A loop lysine, held by two salt bridges from the binder, was the most distinctive residue of this site on a Staphylococcus DUF2829 domain-containing protein. The binder was a 118-residue nanobody. All structures and binding effects here were model predictions, and experiments might show otherwise.

Target sequence: MNIQDATKLATKHLVTMTRSEWDTSHKTEILPTNDEFLQCIVVGKNGNSITKYWEPSANDLLADDWIVKGQE

Starting nanobody: QVQLVESGGGLVQPGGSLRLSCAASGFTFSLGVMIWVRQAPGKGPEWIAIIEKDGRIVRDDSTKGRFTISRDNAKNTLYLQMTSLKPEDTALYYCARLNSPYSGHSYRGPGTQVTVSS

Here is the predicted structure of the unmutated complex.
Amino acid sequence: MNIQDATKLATKHLVTMTRSEWDTSHKTEILPTNDEFLQCIVVGKNGNSITKYWEPSANDLLADDWIVKGQE
Amino acid sequence: QVQLVESGGGLVQPGGSLRLSCAASGFTFSLGVMIWVRQAPGKGPEWIAIIEKDGRIVRDDSTKGRFTISRDNAKNTLYLQMTSLKPEDTALYYCARLNSPYSGHSYRGPGTQVTVSS
């Protein structure tokens, strides 16, 4: 799905979203929020967050391989 | 009404330990995404640990496992176990609940002060 639809689902269900490409590589997930202090939180492999806040690339914003985690 | 009330802060020496508690009411606690946030003097707030609905823990690498978030759904209480405390851990610590979509800010408590000093 595109980022807009993934973000809507992730914030609605309070779960993370990721790209299919990431799920087979570094396993980074994003917890999107509307909180001005939390913003979009980076969740790394095993729950470690080396970078606290997501800094998306243009490719990430344009991607269509977004999936929602924690709904299985 | 959502209410969060923190306790367990205080003055400790470097290397010490504290356990913070956050008493929660006004929502279904087990369905909440809960967060510990701290704000040091003159700095902005920063999240330090998150517990997701399914119990998965997200932790900030900067605390490197010195801090452990947990919750007791039977007591509607969130915990932060802090060990190997350092002077840079001095801050106001508060808990927050992540809001559902399209809301502005997380609900949060007034906080409890932690001071790590010789």

Numbering ran sequentially along each chain, not by an antibody scheme. The lysine, target Lys52, paired with Glu46 and Asp60 of the nanobody framework and lay against framework Trp47, while all three CDRs made contacts elsewhere on the site. Each round added mutations to the incumbent, the best nanobody up to that point, and was judged against it.

## Round 1: I35R+G104I

I35R+G104I gave a large predicted loss. Ile35 in CDR1 had rested against target Leu38, and Gly104 in CDR3 had grazed target Asn34 and Asp35. The variant could not be placed reliably. A long, charged arginine probably suited the leucine poorly, though replacing a flexible glycine may also have mattered.

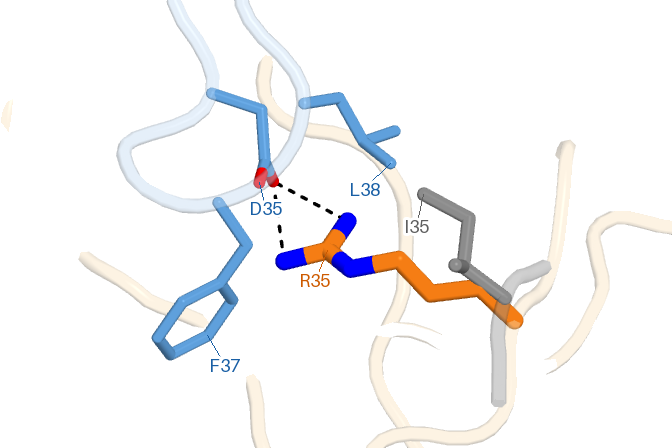
I35R near target Asp35, Phe37 and Leu38, with the old side chain gray, the new one orange and target residues blue. The close-ups each come from a single predicted structure, whose polar contacts are dashed; the description keeps to bonds found in a majority of the models.

## Round 2: I50Y+L98M

I50Y+L98M ranked far lower than the incumbent. Both positions had made nonpolar contacts: Ile50 in CDR2 with target Ile41, and Leu98 in CDR3 with target Leu14, Leu31 and Thr33. No dependable complex emerged, so a poor fit of the bulkier tyrosine or the more flexible methionine remained an inference.

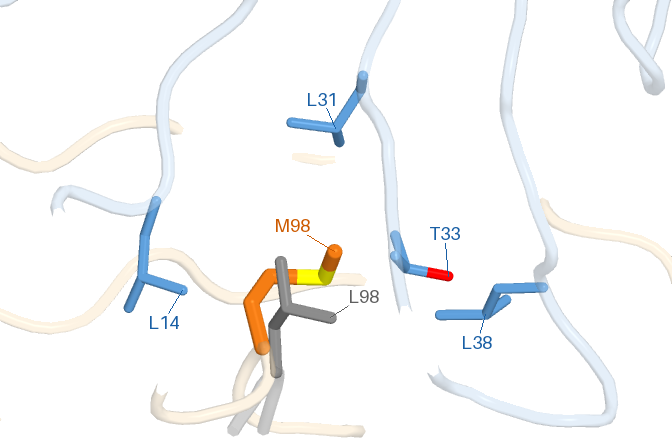
L98M among target Leu14, Leu31, Thr33 and Leu38.

## Round 3: I35M+K53Q

With I35M+K53Q, the nanobody was much less likely to bind, by the model. Lys53 in CDR2 had hydrogen-bonded to the backbone of target His13 and lain along target Leu14. The new contacts were uncertain. Shorter, neutral glutamine may have served less well there, or methionine may have matched target Leu38 less closely than branched isoleucine.

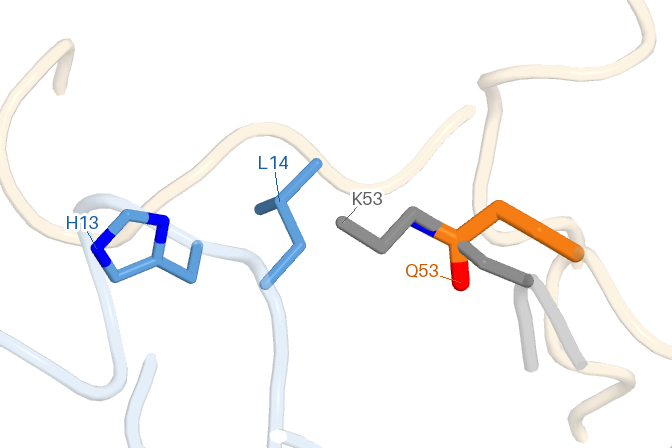
K53Q beside target His13 and Leu14, with the variant overlaid on the earlier design's pose.

## Round 4: K53A+R59S

K53A+R59S brought a predicted loss and left the binding position unclear. Alanine could hardly match the lysine's reach toward target His13 and Leu14. Arg59 in CDR2 had paired its backbone with those of target Gly47 and Ser49. Serine could make the same bonds in principle, so any effect on them would have been indirect.

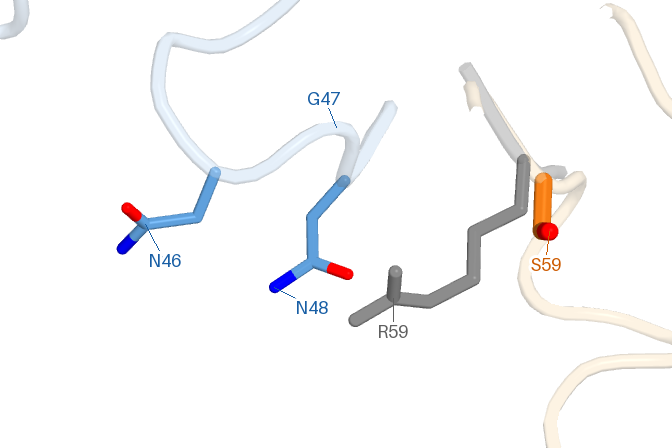
R59S next to target Asn46, Gly47 and Asn48.

## Round 5: R56L+V58L

The R56L+V58L variant was expected to be a much weaker binder. In CDR2, Arg56 had formed a salt bridge with target Glu29 and a hydrogen bond with target Thr16, while Val58 had sat against target Val43. The new geometry was unreliable, but a leucine side chain could supply neither polar bond, a plausible source of the loss.

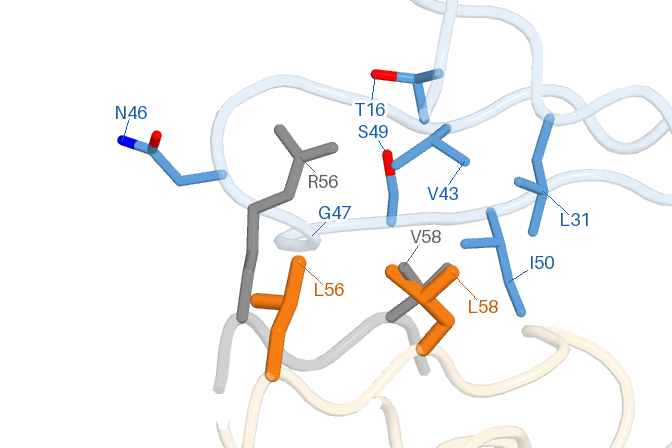
R56L+V58L with target Thr16, Leu31, Val43 and nearby loop residues.

## Round 6: P101Y+S106D

P101Y+S106D ranked lower. In CDR3, Pro101 had leaned on target Lys12, and Ser106 had hydrogen-bonded to target Asp35 through both backbone and side chain. The model found no convincing placement for the variant. Repulsion between the new aspartate and target Asp35 was one possible cause.

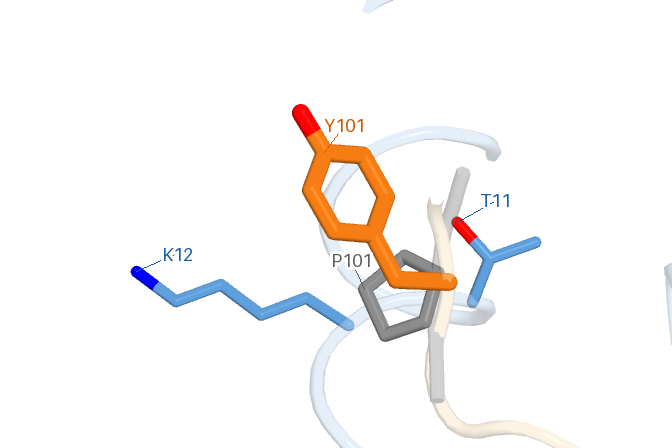
P101Y beside target Thr11 and Lys12.

## Round 7: R56Y+G104Q

A large predicted loss followed R56Y+G104Q, so the starting design remained the incumbent. Tyrosine could donate a hydrogen bond but had no positive charge for target Glu29. Glutamine added bulk where glycine had skimmed target Asn34 and Asp35. Neither explanation could be checked against a trustworthy structure.

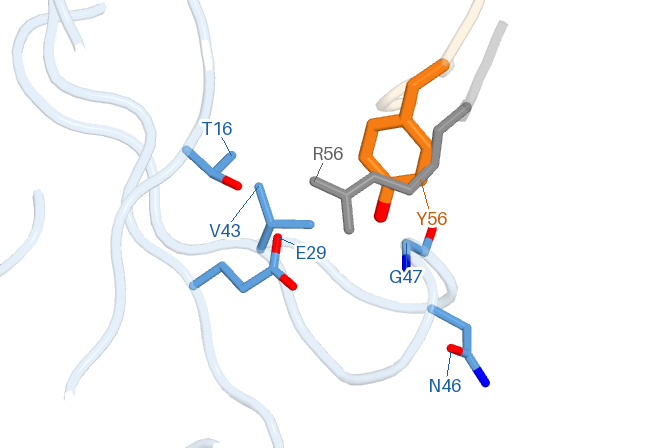
R56Y with target Thr16, Glu29, Val43, Asn46 and Gly47.

## Round 8: N99G+P101L

N99G+P101L gave a predicted gain and became the incumbent. Where proline had touched target Lys12, the new leucine settled against target Thr11 and formed a hydrogen bond with it, backbone to backbone. Binder Gly99, like the asparagine before it, only brushed target Leu14, and binder Val33 lost its packing there. Removing proline freed a backbone NH and may have let CDR3 adjust, perhaps with help from the glycine.

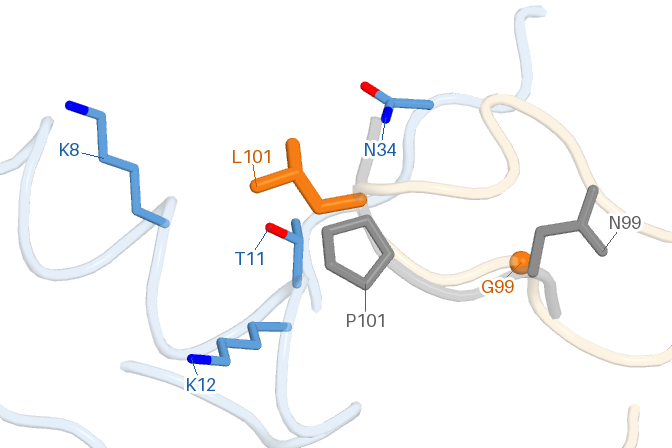
N99G+P101L near target Lys8, Thr11, Lys12 and Asn34.

## Round 9: I57S+Y102D

By the model, I57S+Y102D made binding less likely. Binder position 57 stayed in marginal contact with target Gly47. Binder Tyr102 had lacked a steady partner, and the aspartate only just reached target Lys12. These faint contacts did not explain the result.

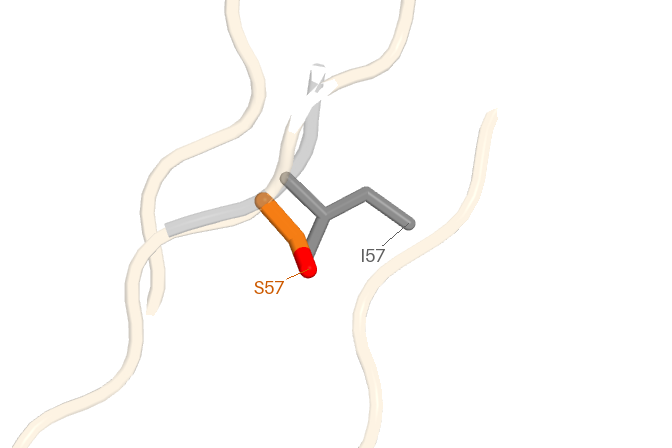
I57S, with no target residue close enough to be drawn.

## Round 10: E52L+H105F

E52L+H105F ranked higher, and both mutations joined the incumbent. In CDR2, Glu52 had grazed target Thr16, and leucine lightly touched target Leu31 as well. In CDR3, His105 had held no steady contact, whereas phenylalanine just reached target Asp35. Removing a charge near a nonpolar patch may have helped, but such light contacts left the cause open.

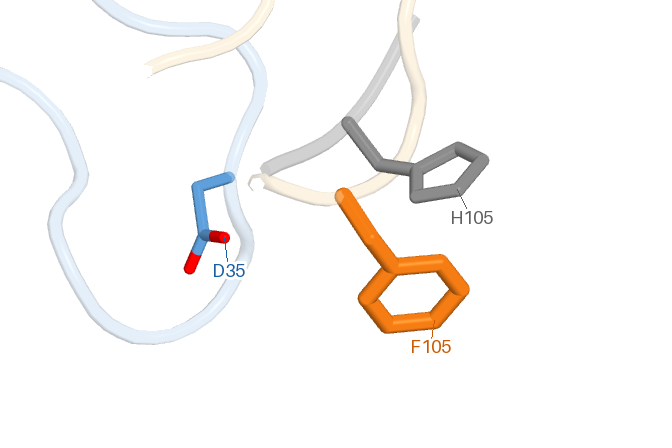
H105F beside target Asp35.

## Round 11: L101V+G104K

L101V+G104K was expected to be a weaker binder than the new incumbent. Valine kept the packing against target Thr11 and added a backbone hydrogen bond to target Asn34, while the lysine's backbone bonded to that of target Glu36. However, binder Asp61 lost the packing against target Asn48 that it had by then acquired. Extra hydrogen bonds did not guarantee a higher rank.

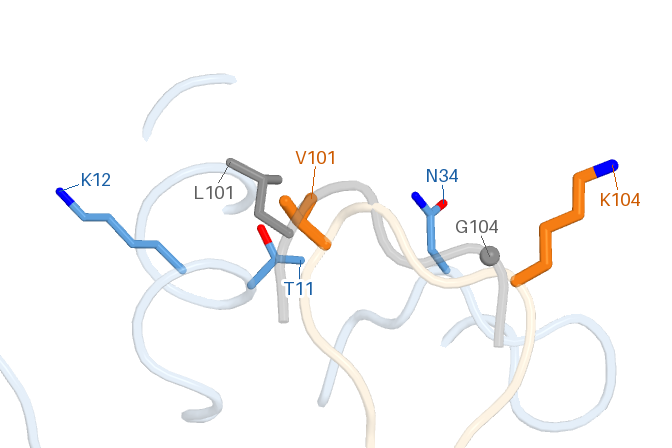
L101V+G104K with target Thr11, Lys12 and Asn34.

## Round 12: R56D+S106I

R56D+S106I ranked far lower. The salt bridge to target Glu29 disappeared, and the aspartate, now of like charge, found no stable partner. Isoleucine lay against target Asp35 and Leu38 but made neither of the serine's hydrogen bonds. Binder Asp61 also lost its hydrogen bond and packing with target Asn48. The added nonpolar contact apparently could not replace these interactions.

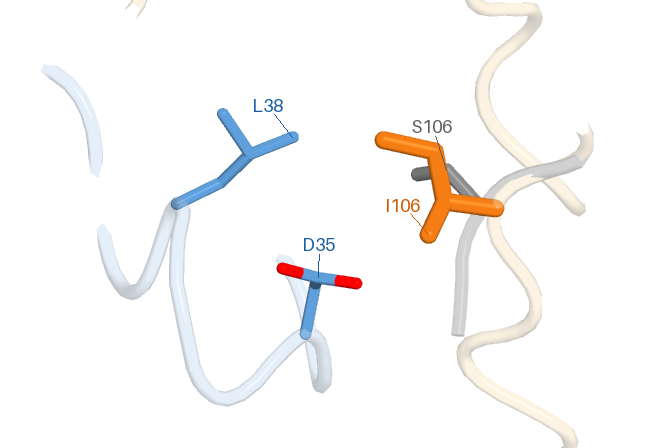
S106I near target Asp35 and Leu38.

## Round 13: K53R+L101Y

K53R+L101Y left the ranking essentially unchanged, and the incumbent stayed. Arginine preserved both the hydrogen bond to the target His13 backbone and the contact with target Leu14, suggesting that either long, basic side chain could serve. Tyrosine gave up the packing against target Thr11 and only brushed target Asn34, with no evident net cost for the pair.

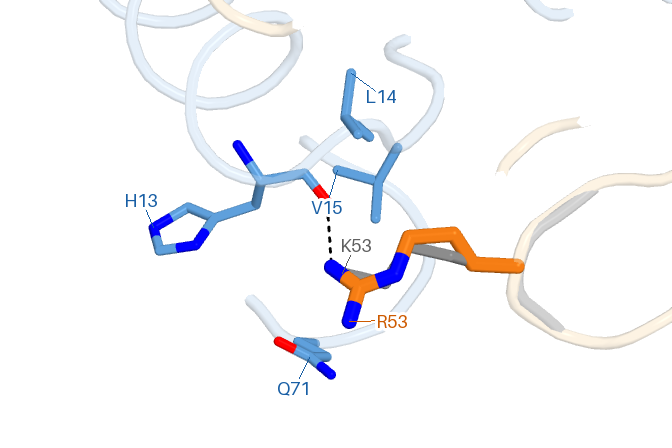
K53R with target His13, Leu14, Val15 and Gln71.

## Round 14: R59T+L101Q

R59T+L101Q produced a predicted loss. The incumbent's Arg59 had bonded to the backbones of target Asn46, Gly47 and Ser49, but threonine scarcely reached the last two. Nearby, binder Asp61 lost its hold on target Asn48 and Ser49. Glutamine hydrogen-bonded to target Thr11 and packed against it and Lys12, and binder Leu52 met target Val43, seemingly too little to compensate.

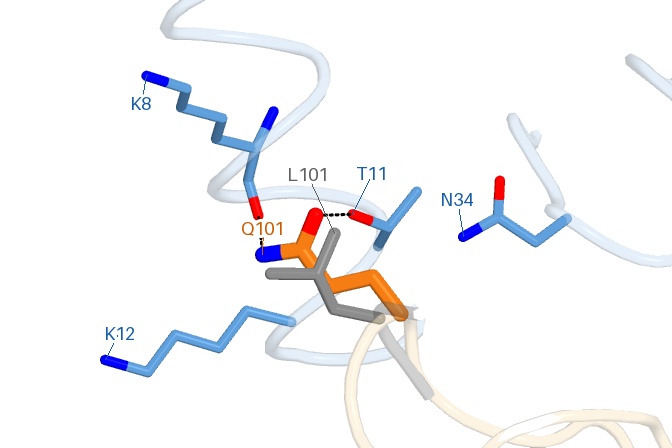
L101Q among target Lys8, Thr11, Lys12 and Asn34.

## Round 15: R59Y+Y102H

The model rated R59Y+Y102H less likely to bind. The new tyrosine made none of the arginine's hydrogen bonds and merely grazed target Ser49, while histidine dropped a faint contact with target Asn34. Binder Leu52 again met target Val43, but binder Trp47 and Asp61 lost contact with target Ser49 and Asn48, respectively. This suggested that binder Arg59 helped hold that target loop against its neighbors.

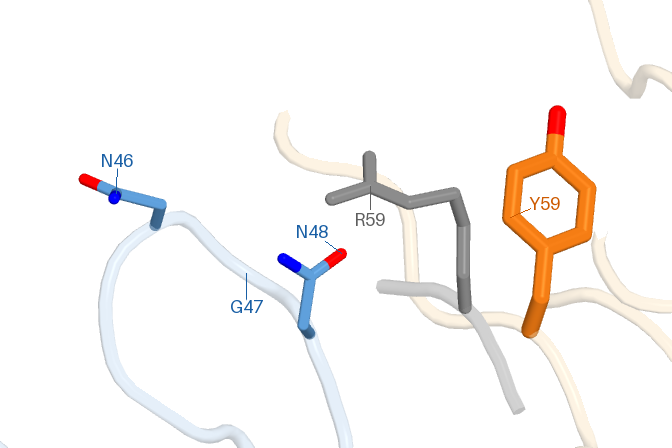
R59Y beside target Asn46, Gly47 and Asn48.

## Round 16: I57T+G99H

I57T+G99H ranked lower. Before and after, binder position 57 only skimmed target Gly47, as position 99 did target Leu14. Binder Asp61 lost its hydrogen bond and packing with target Asn48, but the contacts of the mutated residues offered no explanation.

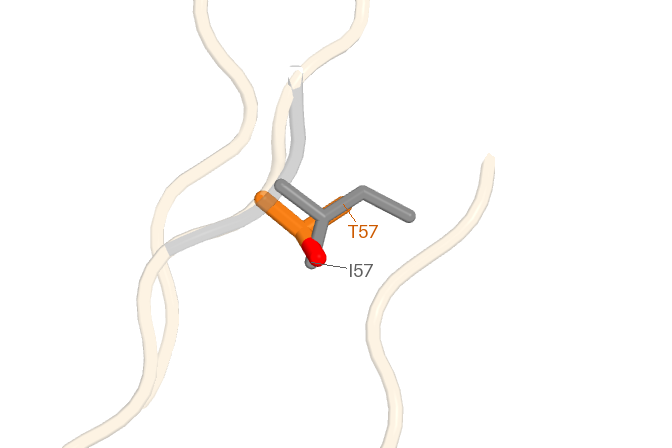
I57T, with no target residue within drawing range.

## Round 17: L98Q+S100W

L98Q+S100W was expected to be a far weaker binder. Glutamine still touched target Leu14 and Thr33 and bonded to the backbone of target Pro32, but lost the leucine's contact with target Leu31. Tryptophan pressed against target Leu14, which serine had only brushed, and binder Asp61 let go of target Asn48. A polar amide in this nonpolar patch, or crowding by the tryptophan, may have been costly.

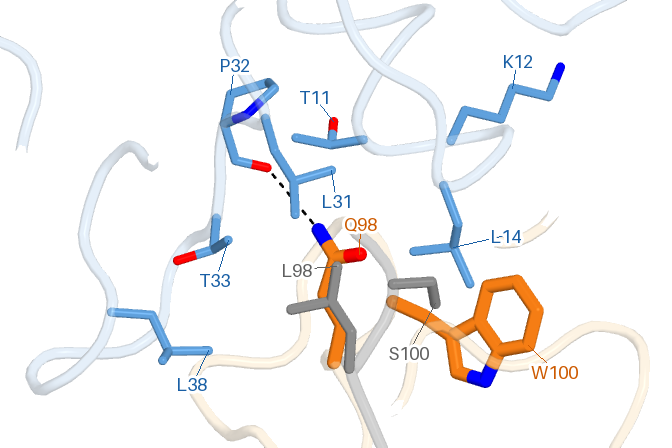
L98Q+S100W with target residues including Leu14, Leu31, Pro32 and Thr33.

## The final design

The best design came from round 10 and carried E52L+N99G+P101L+H105F. It ranked far higher than the start, and its interface was predicted with moderate confidence.

Final sequence: QVQLVESGGGLVQPGGSLRLSCAASGFTFSLGVMIWVRQAPGKGPEWIAIILKDGRIVRDDSTKGRFTISRDNAKNTLYLQMTSLKPEDTALYYCARLGSLYSGFSYRGPGTQVTVSS

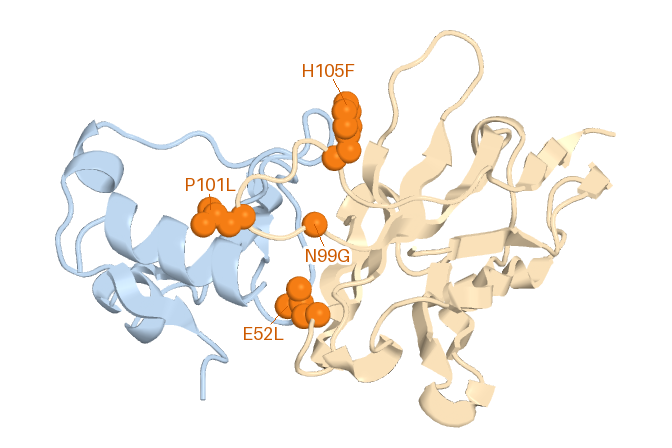
The whole final complex, with the target pale blue, the binder pale orange and side chains that differ from the start as orange spheres.

## What the predictions favored

Because mutations came in pairs, every preference at a single position was an inference. The predictions favored aliphatic binder residues over the target's nonpolar surface: Ile35 on target Leu38, Ile50 on target Ile41, Val58 on target Val43, and Leu98 on target Leu14 and Leu31. Framework Glu46, Trp47 and Asp60 held target Lys52 but were never varied.

At the binder's polar contacts, they favored Arg56 facing target Glu29, lysine or arginine at 53 for target His13, Ser106 for target Asp35, and Arg59 with Asp61 along the target loop from Asn46 to Ser49. The predicted gains came from lightly engaged binder positions, through Gly99 with Leu101 and Leu52 with Phe105.

The changes to avoid, by the model, were replacing binder Arg56 or Arg59, putting charged, polar or bulkier side chains into the aliphatic contacts, and gaining a new contact at the expense of established hydrogen bonds.